# Editing a nanobody against a bacterial histidine kinase

The target is a multi-sensor hybrid histidine kinase from Burkholderiaceae, possibly just one domain of it.

Target sequence: MKTVLLVDDDPATIEAWTICMQEADCDVLCAYDGNAALALLAEHSVDIVVSDWMMPGLGGALLCQTMKNDNSLARIPFLMISGHPHPPAFVSYDGYLQKPVDMETLLSAVNRLCAAKTRPLY

Starting nanobody: QVQLVESGGGLVQPGGSLRLSCAASRSLLDFDELGWYRQAPGKERESVASHFTLGITAYADSVKGRFTISRDNAKNTVYLQMNSLKPEDTAVYYCTTADNREKKLSWGQGTQVTVSS

Modelled complex:
Amino acid sequence: MKTVLLVDDDPATIEAWTICMQEADCDVLCAYDGNAALALLAEHSVDIVVSDWMMPGLGGALLCQTMKNDNSLARIPFLMISGHPHPPAFVSYDGYLQKPVDMETLLSAVNRLCAAKTRPLY
Amino acid sequence: QVQLVESGGGLVQPGGSLRLSCAASRSLLDFDELGWYRQAPGKERESVASHFTLGITAYADSVKGRFTISRDNAKNTVYLQMNSLKPEDTAVYYCTTADNREKKLSWGQGTQVTVSS
Repeated sequence: MKTVLLVDDDPATIEAWTICMQEADCDVLCAYDGNAALALLAEHSVDIVVSDWMMPGLGGALLCQTMKNDNSLARIPFLMISGHPHPPAFVSYDGYLQKPVDMETLLSAVNRLCAAKTRPLY
Repeated sequence: QVQLVESGGGLVQPGGSLRLSCAASRSLLDFDELGWYRQAPGKERESVASHFTLGITAYADSVKGRFTISRDNAKNTVYLQMNSLKPEDTAVYYCTTADNREKKLSWGQGTQVTVSS
């Protein structure tokens, strides 16, 4: 069972995606900004982060960069989702989806990134 | 609302340097992210550099070690120092600001940088 951290400042988006992920047999953690997401990452084992880019407080790009700079978090896959076509590609997110995102596309991306997180030592 | 005006572009030889400036019509402290993007002919617009809160910066791999983003809050100006320029850096360069509360990414009109012999 995968633990997914959903990060988005829109409560309707969080509610819809939580239902979607739970029906796909995932445990779901929710945060409404990047600071809340970091607090959950400090307390829970998370298999993937799915995050919006533009959120008040700590946004998704800085959240991703902060995770990459922390050895305990750097290996967690990061799926960036945005209404804008040009998120910062250098922030080292592992996948990107442009809103609107349907449920099948979201689940496929989550499953693909979780399967790929085992890395060879080369 | 913010107006962004880039300047400092031009023609430069390979190995040369340019400093781009971006004057903002309001305080840079109003924005969560400041950035530079570029678009070469026939290519998609790509991010080049970002300046986040707390002095955190990030760069595209193609420009790391050669380009530096900085800001002067007193002048409401964002800079891109470009060193060791290559023909591949030829593009229109755009300044951006991200207002995360308004979900708005704002763009300047761009400044042309041409790296050629």

The site is largely loops, flanked by helices. Numbering is sequential along each chain, not by an antibody scheme. The binder's CDR2 meets target Ala61, Leu62 and Phe90, while CDR3 lies along target Trp53 to Pro56 and His84.

All structures and binding effects here are computed, not measured. Each variant is compared with the parent sequence, the best design so far, and only improvements are carried forward.

## p.Ala58Phe/p.Leu105Val

Problem: Briefly, what do p.Ala58Phe/p.Leu105Val do to predicted binding?

Solution: They impair it. In CDR2, Phe58 adds target Gln65 to alanine's Phe90 contact. In CDR3, Val105 keeps target Trp53 and His84 and adds Met54. However, binder Asn100 loses its hydrogen bond to target Met55, and framework contacts rearrange. Neither edit can be blamed individually.

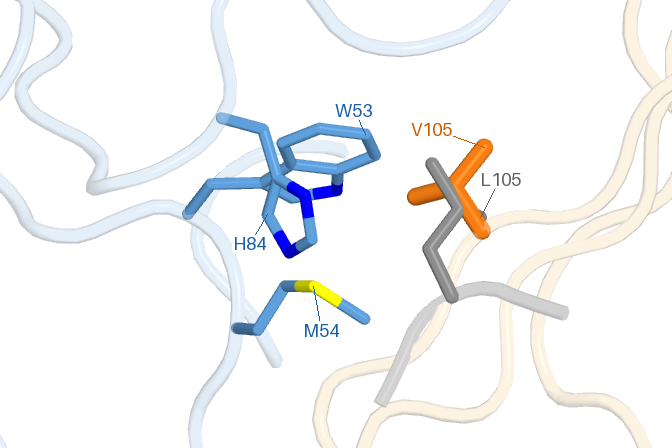
The p.Leu105Val edit by target Trp53, Met54 and His84, with the old side chain gray, the new one orange and target residues blue. Each close-up shows one of several predicted models, with close polar atoms joined by dashes; the discussion ignores those that don't recur across predictions.

## p.Ala58Lys

Problem: Does the p.Ala58Lys variant lose affinity for the target?

Solution: Yes, predicted affinity is lost. Lysine touches target Phe90 as alanine does, but binder Tyr37 leaves target His86, and binder Phe52 leaves target Ala61. A long, charged side chain may fit poorly here.

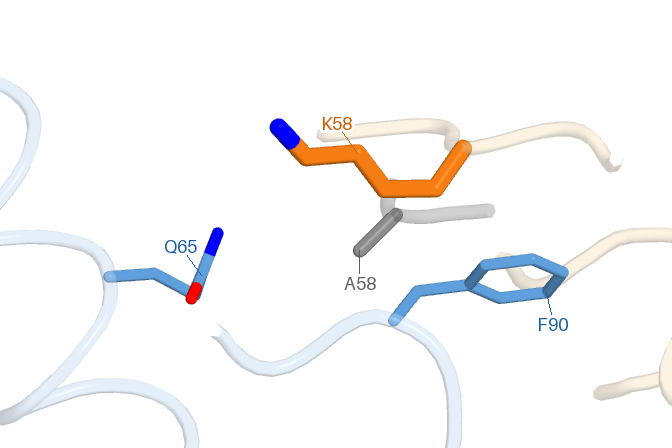
The p.Ala58Lys edit beside target Gln65 and Phe90.

## p.Phe52Trp

Problem: Is the p.Phe52Trp variant predicted to bind more strongly?

Solution: No, it appears comparable. The larger CDR2 ring keeps target Leu62 and trades Ala61 for Phe90, while binder Tyr37 and Ile56 lose their contacts. This hydrophobic patch seems to accept either aromatic residue.

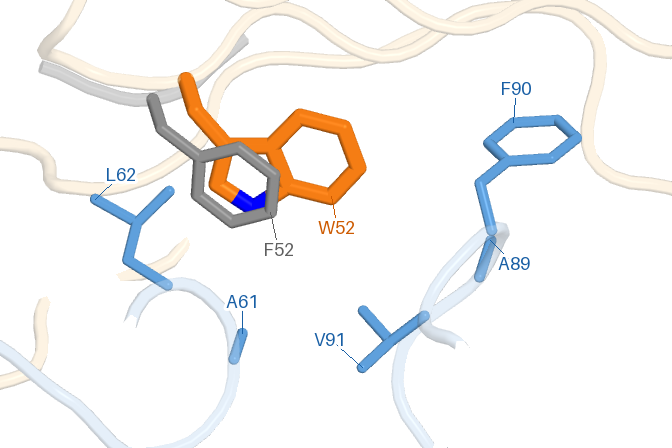
The p.Phe52Trp edit among target Ala61, Leu62, Ala89, Phe90 and Val91.

## p.Asn100Phe

Problem: How would binding shift if the binder took on p.Asn100Phe?

Solution: It is predicted to strengthen. In CDR3, asparagine lies against target Met54 and Met55 and hydrogen-bonds to the Met55 backbone. Phenylalanine gives up that bond but retains both neighbours, whose nonpolar surfaces probably suit a ring better. The edit joins the parent sequence.

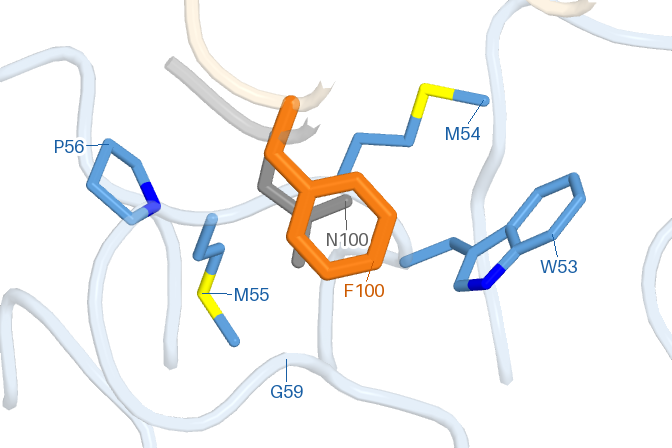
The p.Asn100Phe edit near target Met54, Met55 and Pro56.

## p.Thr53Phe/p.Tyr59Ser

Problem: In your view, is the p.Thr53Phe/p.Tyr59Ser variant a gain or a loss for binding?

Solution: Seemingly a gain, as modelled. In CDR2, Thr53 only grazes target Leu62, whereas Phe53 rests on target Gly57 and Leu58. Binder position 59 stays marginal to target Phe90, and binder Phe100 gains target Pro56. The new packing is a plausible cause, but the edits are not tested separately. Both are kept.

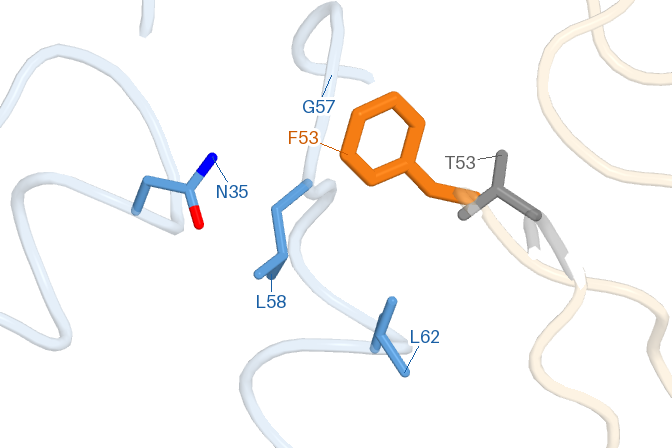
The p.Thr53Phe edit near target Gly57, Leu58 and Leu62.

## p.Ala58Gly

Problem: Does p.Ala58Gly render the binder less effective at binding?

Solution: No, more effective, by prediction. Glycine gives up alanine's packing on target Phe90, and binder Ala60 loses that contact too, but binder Thr57 gains a backbone hydrogen bond to target Gln65. Removing the side chain may let CDR2 settle closer. The edit is kept.

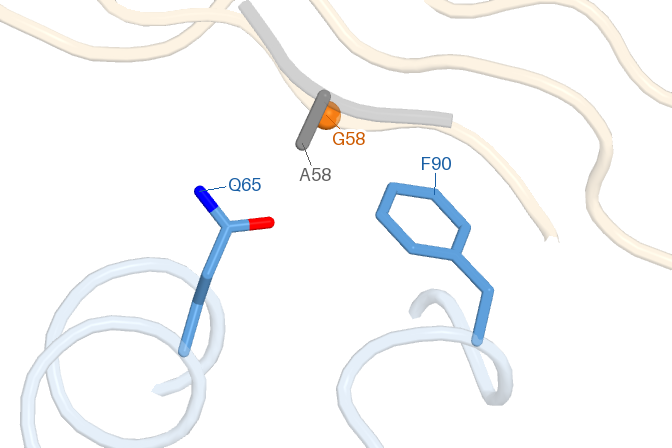
The p.Ala58Gly edit beside target Gln65 and Phe90.

## p.Leu105Phe

Problem: Briefly, what does p.Leu105Phe do to predicted binding?

Solution: It impairs it greatly. Like leucine, the ring meets target Trp53 and His84, but binder Ser47 loses target Phe90 and binder Phe53 loses target Gly57. The extra bulk may shift the whole binder.

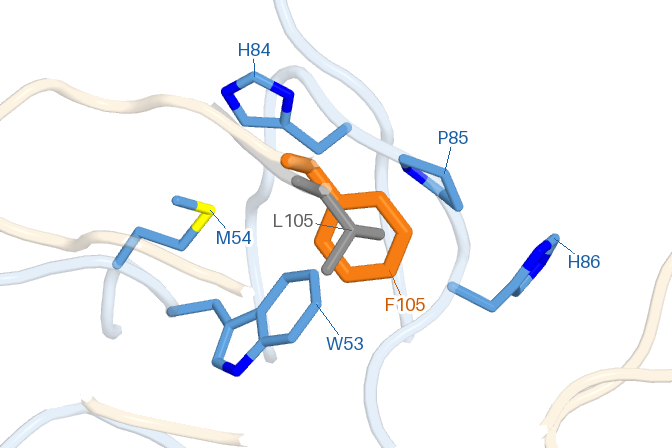
The p.Leu105Phe edit near target Trp53, Met54 and His84.

## p.Phe52Trp/p.Leu105Phe

Problem: Does the p.Phe52Trp/p.Leu105Phe variant lose affinity?

Solution: Yes, much predicted affinity is lost. Trp52 adds target Val91 and Phe105 adds target Met54, yet the hydrogen bonds from binder Ser47 to target Phe90 and binder Thr57 to target Gln65 disappear. Phe105 is the likelier cause, since it fares poorly alone.

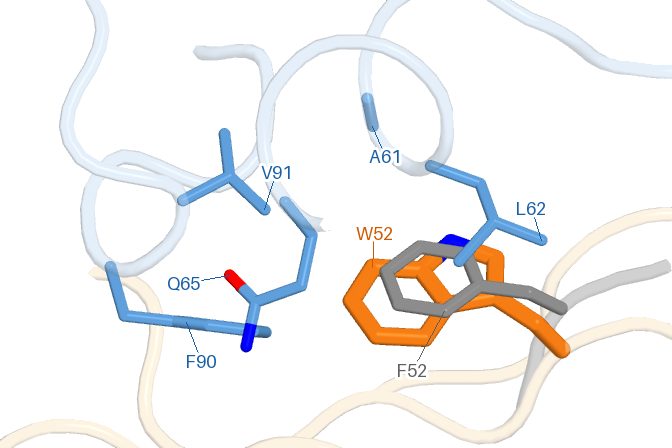
The p.Phe52Trp edit among target Ala61, Leu62, Gln65, Phe90 and Val91.

## p.Lys104Val

Problem: Is the p.Lys104Val variant predicted to bind more strongly?

Solution: No, it appears comparable. Both side chains merely brush target Met54 and His84, so the charge at this CDR3 position seems dispensable.

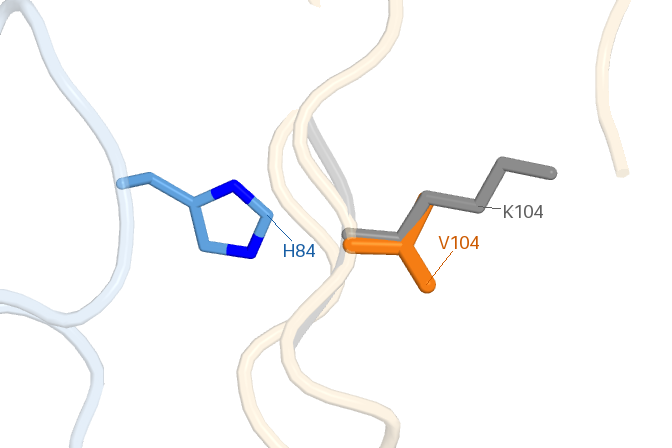
The p.Lys104Val edit near target His84.

## p.Lys104Tyr

Problem: How would binding shift with p.Lys104Tyr?

Solution: It is not expected to shift. Tyrosine stays as peripheral as lysine, and although binder Leu105 loses target His84, the change appears tolerated.

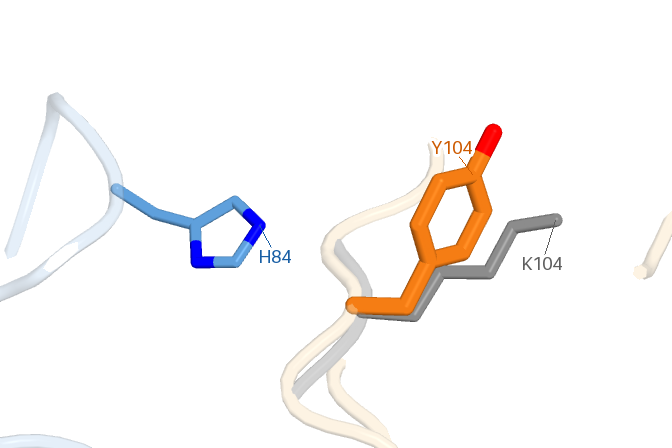
The p.Lys104Tyr edit near target His84.

## p.Leu54Glu

Problem: Would you call the p.Leu54Glu variant a gain or a loss for binding?

Solution: Seemingly a large loss, in the model. This CDR2 leucine has no stable target contact, and glutamate only skims target Leu62. Its neighbour, binder Phe53, loses target Gly57 and Leu58, so the effect may be indirect.

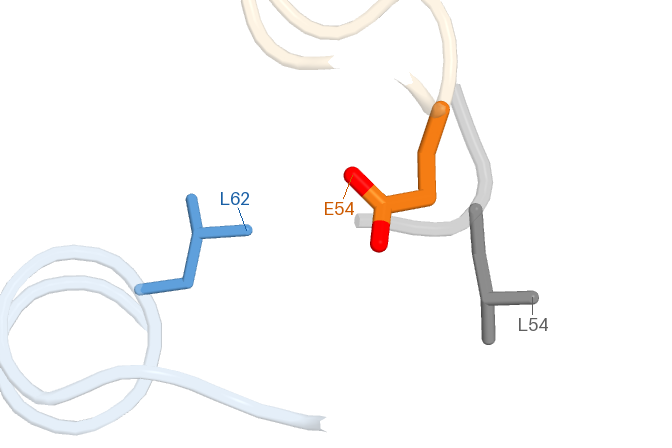
The p.Leu54Glu edit near target Leu62.

## p.Phe52Trp/p.Leu54Glu

Problem: Does p.Phe52Trp/p.Leu54Glu render the binder less effective?

Solution: No, it is predicted to be equally effective. Glu54 makes no lasting contact, while Trp52 adds target Gln65 and Val91. Binder Phe53 again leaves target Gly57 and Leu58 but now finds Leu62. Tryptophan apparently offsets the cost of glutamate, perhaps through this repacking.

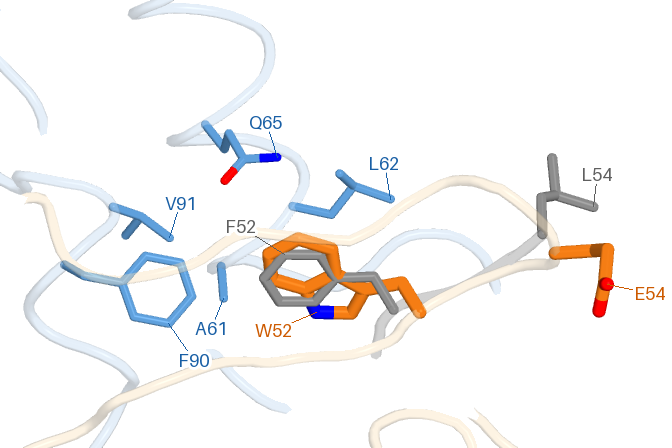
The p.Phe52Trp/p.Leu54Glu edits with target Ala61, Leu62, Gln65, Phe90 and Val91.

## p.Gly58Gln

Problem: Briefly, what does p.Gly58Gln do to predicted binding?

Solution: It impairs it severely. Unlike glycine, glutamine packs against target Gln65 and Phe90 and hydrogen-bonds to Gln65. But binder Phe53 loses its packing, and binder Ser47 its bond to target Phe90. As with lysine, a long side chain may crowd this spot.

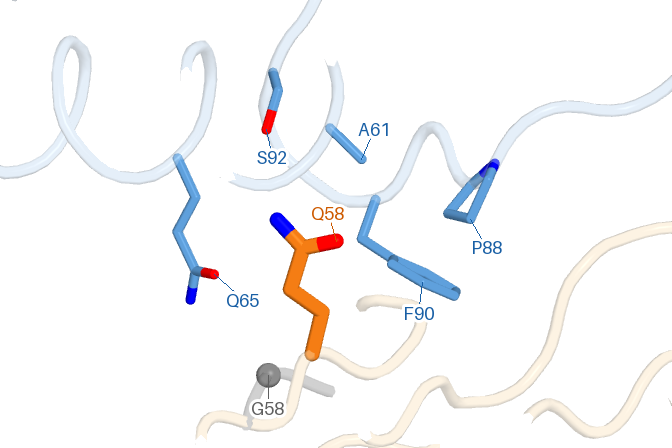
The p.Gly58Gln edit near target Ala61, Gln65 and Phe90.

## p.Phe100Tyr

Problem: Does the p.Phe100Tyr variant lose affinity?

Solution: Yes, predicted affinity falls sharply. Tyrosine keeps target Met54 and Met55 but loses Pro56, and binder Ser47, Phe53 and Thr57 each lose a contact. The added hydroxyl may be hard to accommodate against this nonpolar surface.

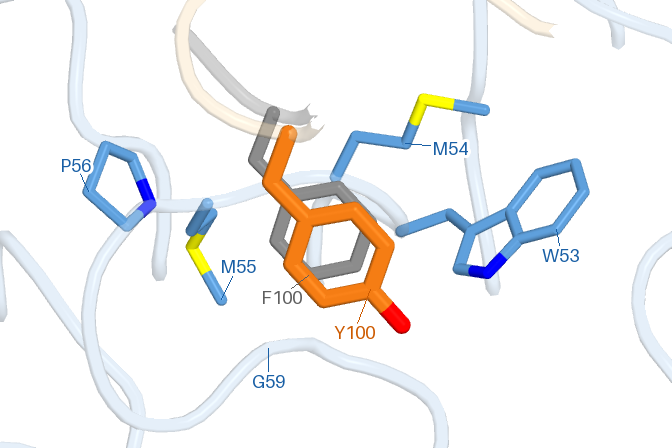
The p.Phe100Tyr edit near target Met54, Met55 and Pro56.

## p.Leu105Asn

Problem: Is the p.Leu105Asn variant predicted to bind more strongly?

Solution: No, it appears to bind more weakly. Asparagine touches target Met54 but abandons Trp53 and His84. A polar amide probably covers those rings less well than leucine does.

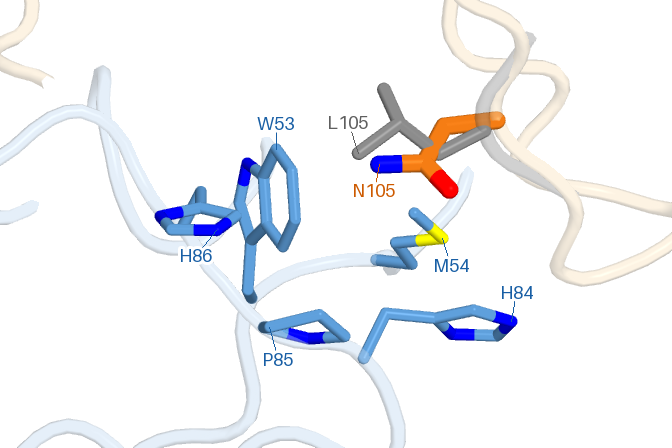
The p.Leu105Asn edit near target Trp53, Met54 and His84.

## p.Phe100Ile

Problem: How would binding shift with p.Phe100Ile?

Solution: It is predicted to weaken greatly. Phenylalanine spans target Met54, Met55 and Pro56, but with isoleucine no reliable binding arrangement emerges, so contacts cannot explain the result. Hydrophobicity alone seems insufficient.

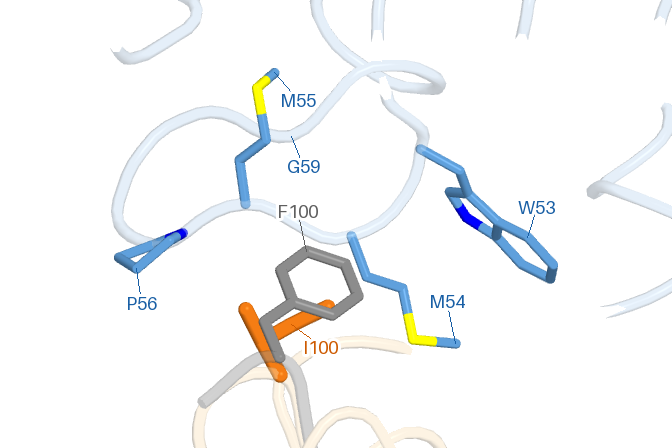
The p.Phe100Ile edit near target Met54, Met55 and Pro56.

## The resulting design

The best design carries p.Thr53Phe/p.Ala58Gly/p.Tyr59Ser/p.Asn100Phe. It is predicted to bind far better than the starting nanobody, with a confidently modelled interface.

Final sequence: QVQLVESGGGLVQPGGSLRLSCAASRSLLDFDELGWYRQAPGKERESVASHFFLGITGSADSVKGRFTISRDNAKNTVYLQMNSLKPEDTAVYYCTTADFREKKLSWGQGTQVTVSS

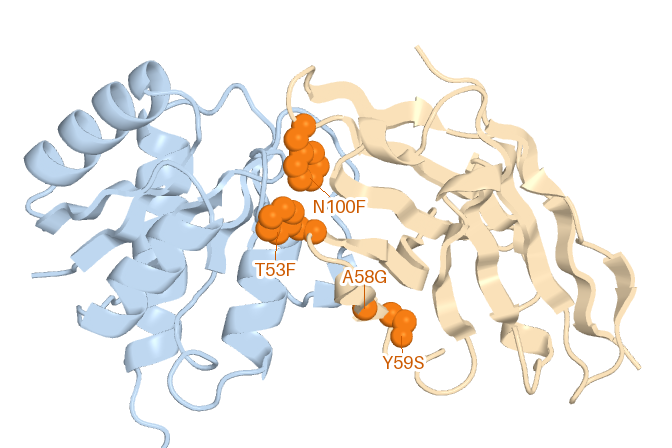
The final complex, with the target pale blue, the binder pale orange and the changed side chains as orange spheres.

## What this target wants

In CDR3, the predictions favor phenylalanine at position 100 over target Met54 to Pro56, and leucine at 105 against target Trp53 and His84. Binder Lys103 forms salt bridges with target Asp9 and Asp52, although no variant tests it. Position 104 tolerates both replacements tried.

In CDR2, they favor an aromatic residue at 52 against target Ala61, Leu62 and Phe90, phenylalanine at 53 (introduced with Ser59) on target Gly57 and Leu58, and glycine at 58, beside the backbone bond from binder Thr57 to target Gln65. Binder Glu33, Tyr37 and Ser47 supply further, untested hydrogen bonds.

The predictions disfavor long side chains at binder position 58, tyrosine or isoleucine at 100, phenylalanine or asparagine at 105, and glutamate at 54 without Trp52. A new local contact is not enough when the edit unseats others across the interface.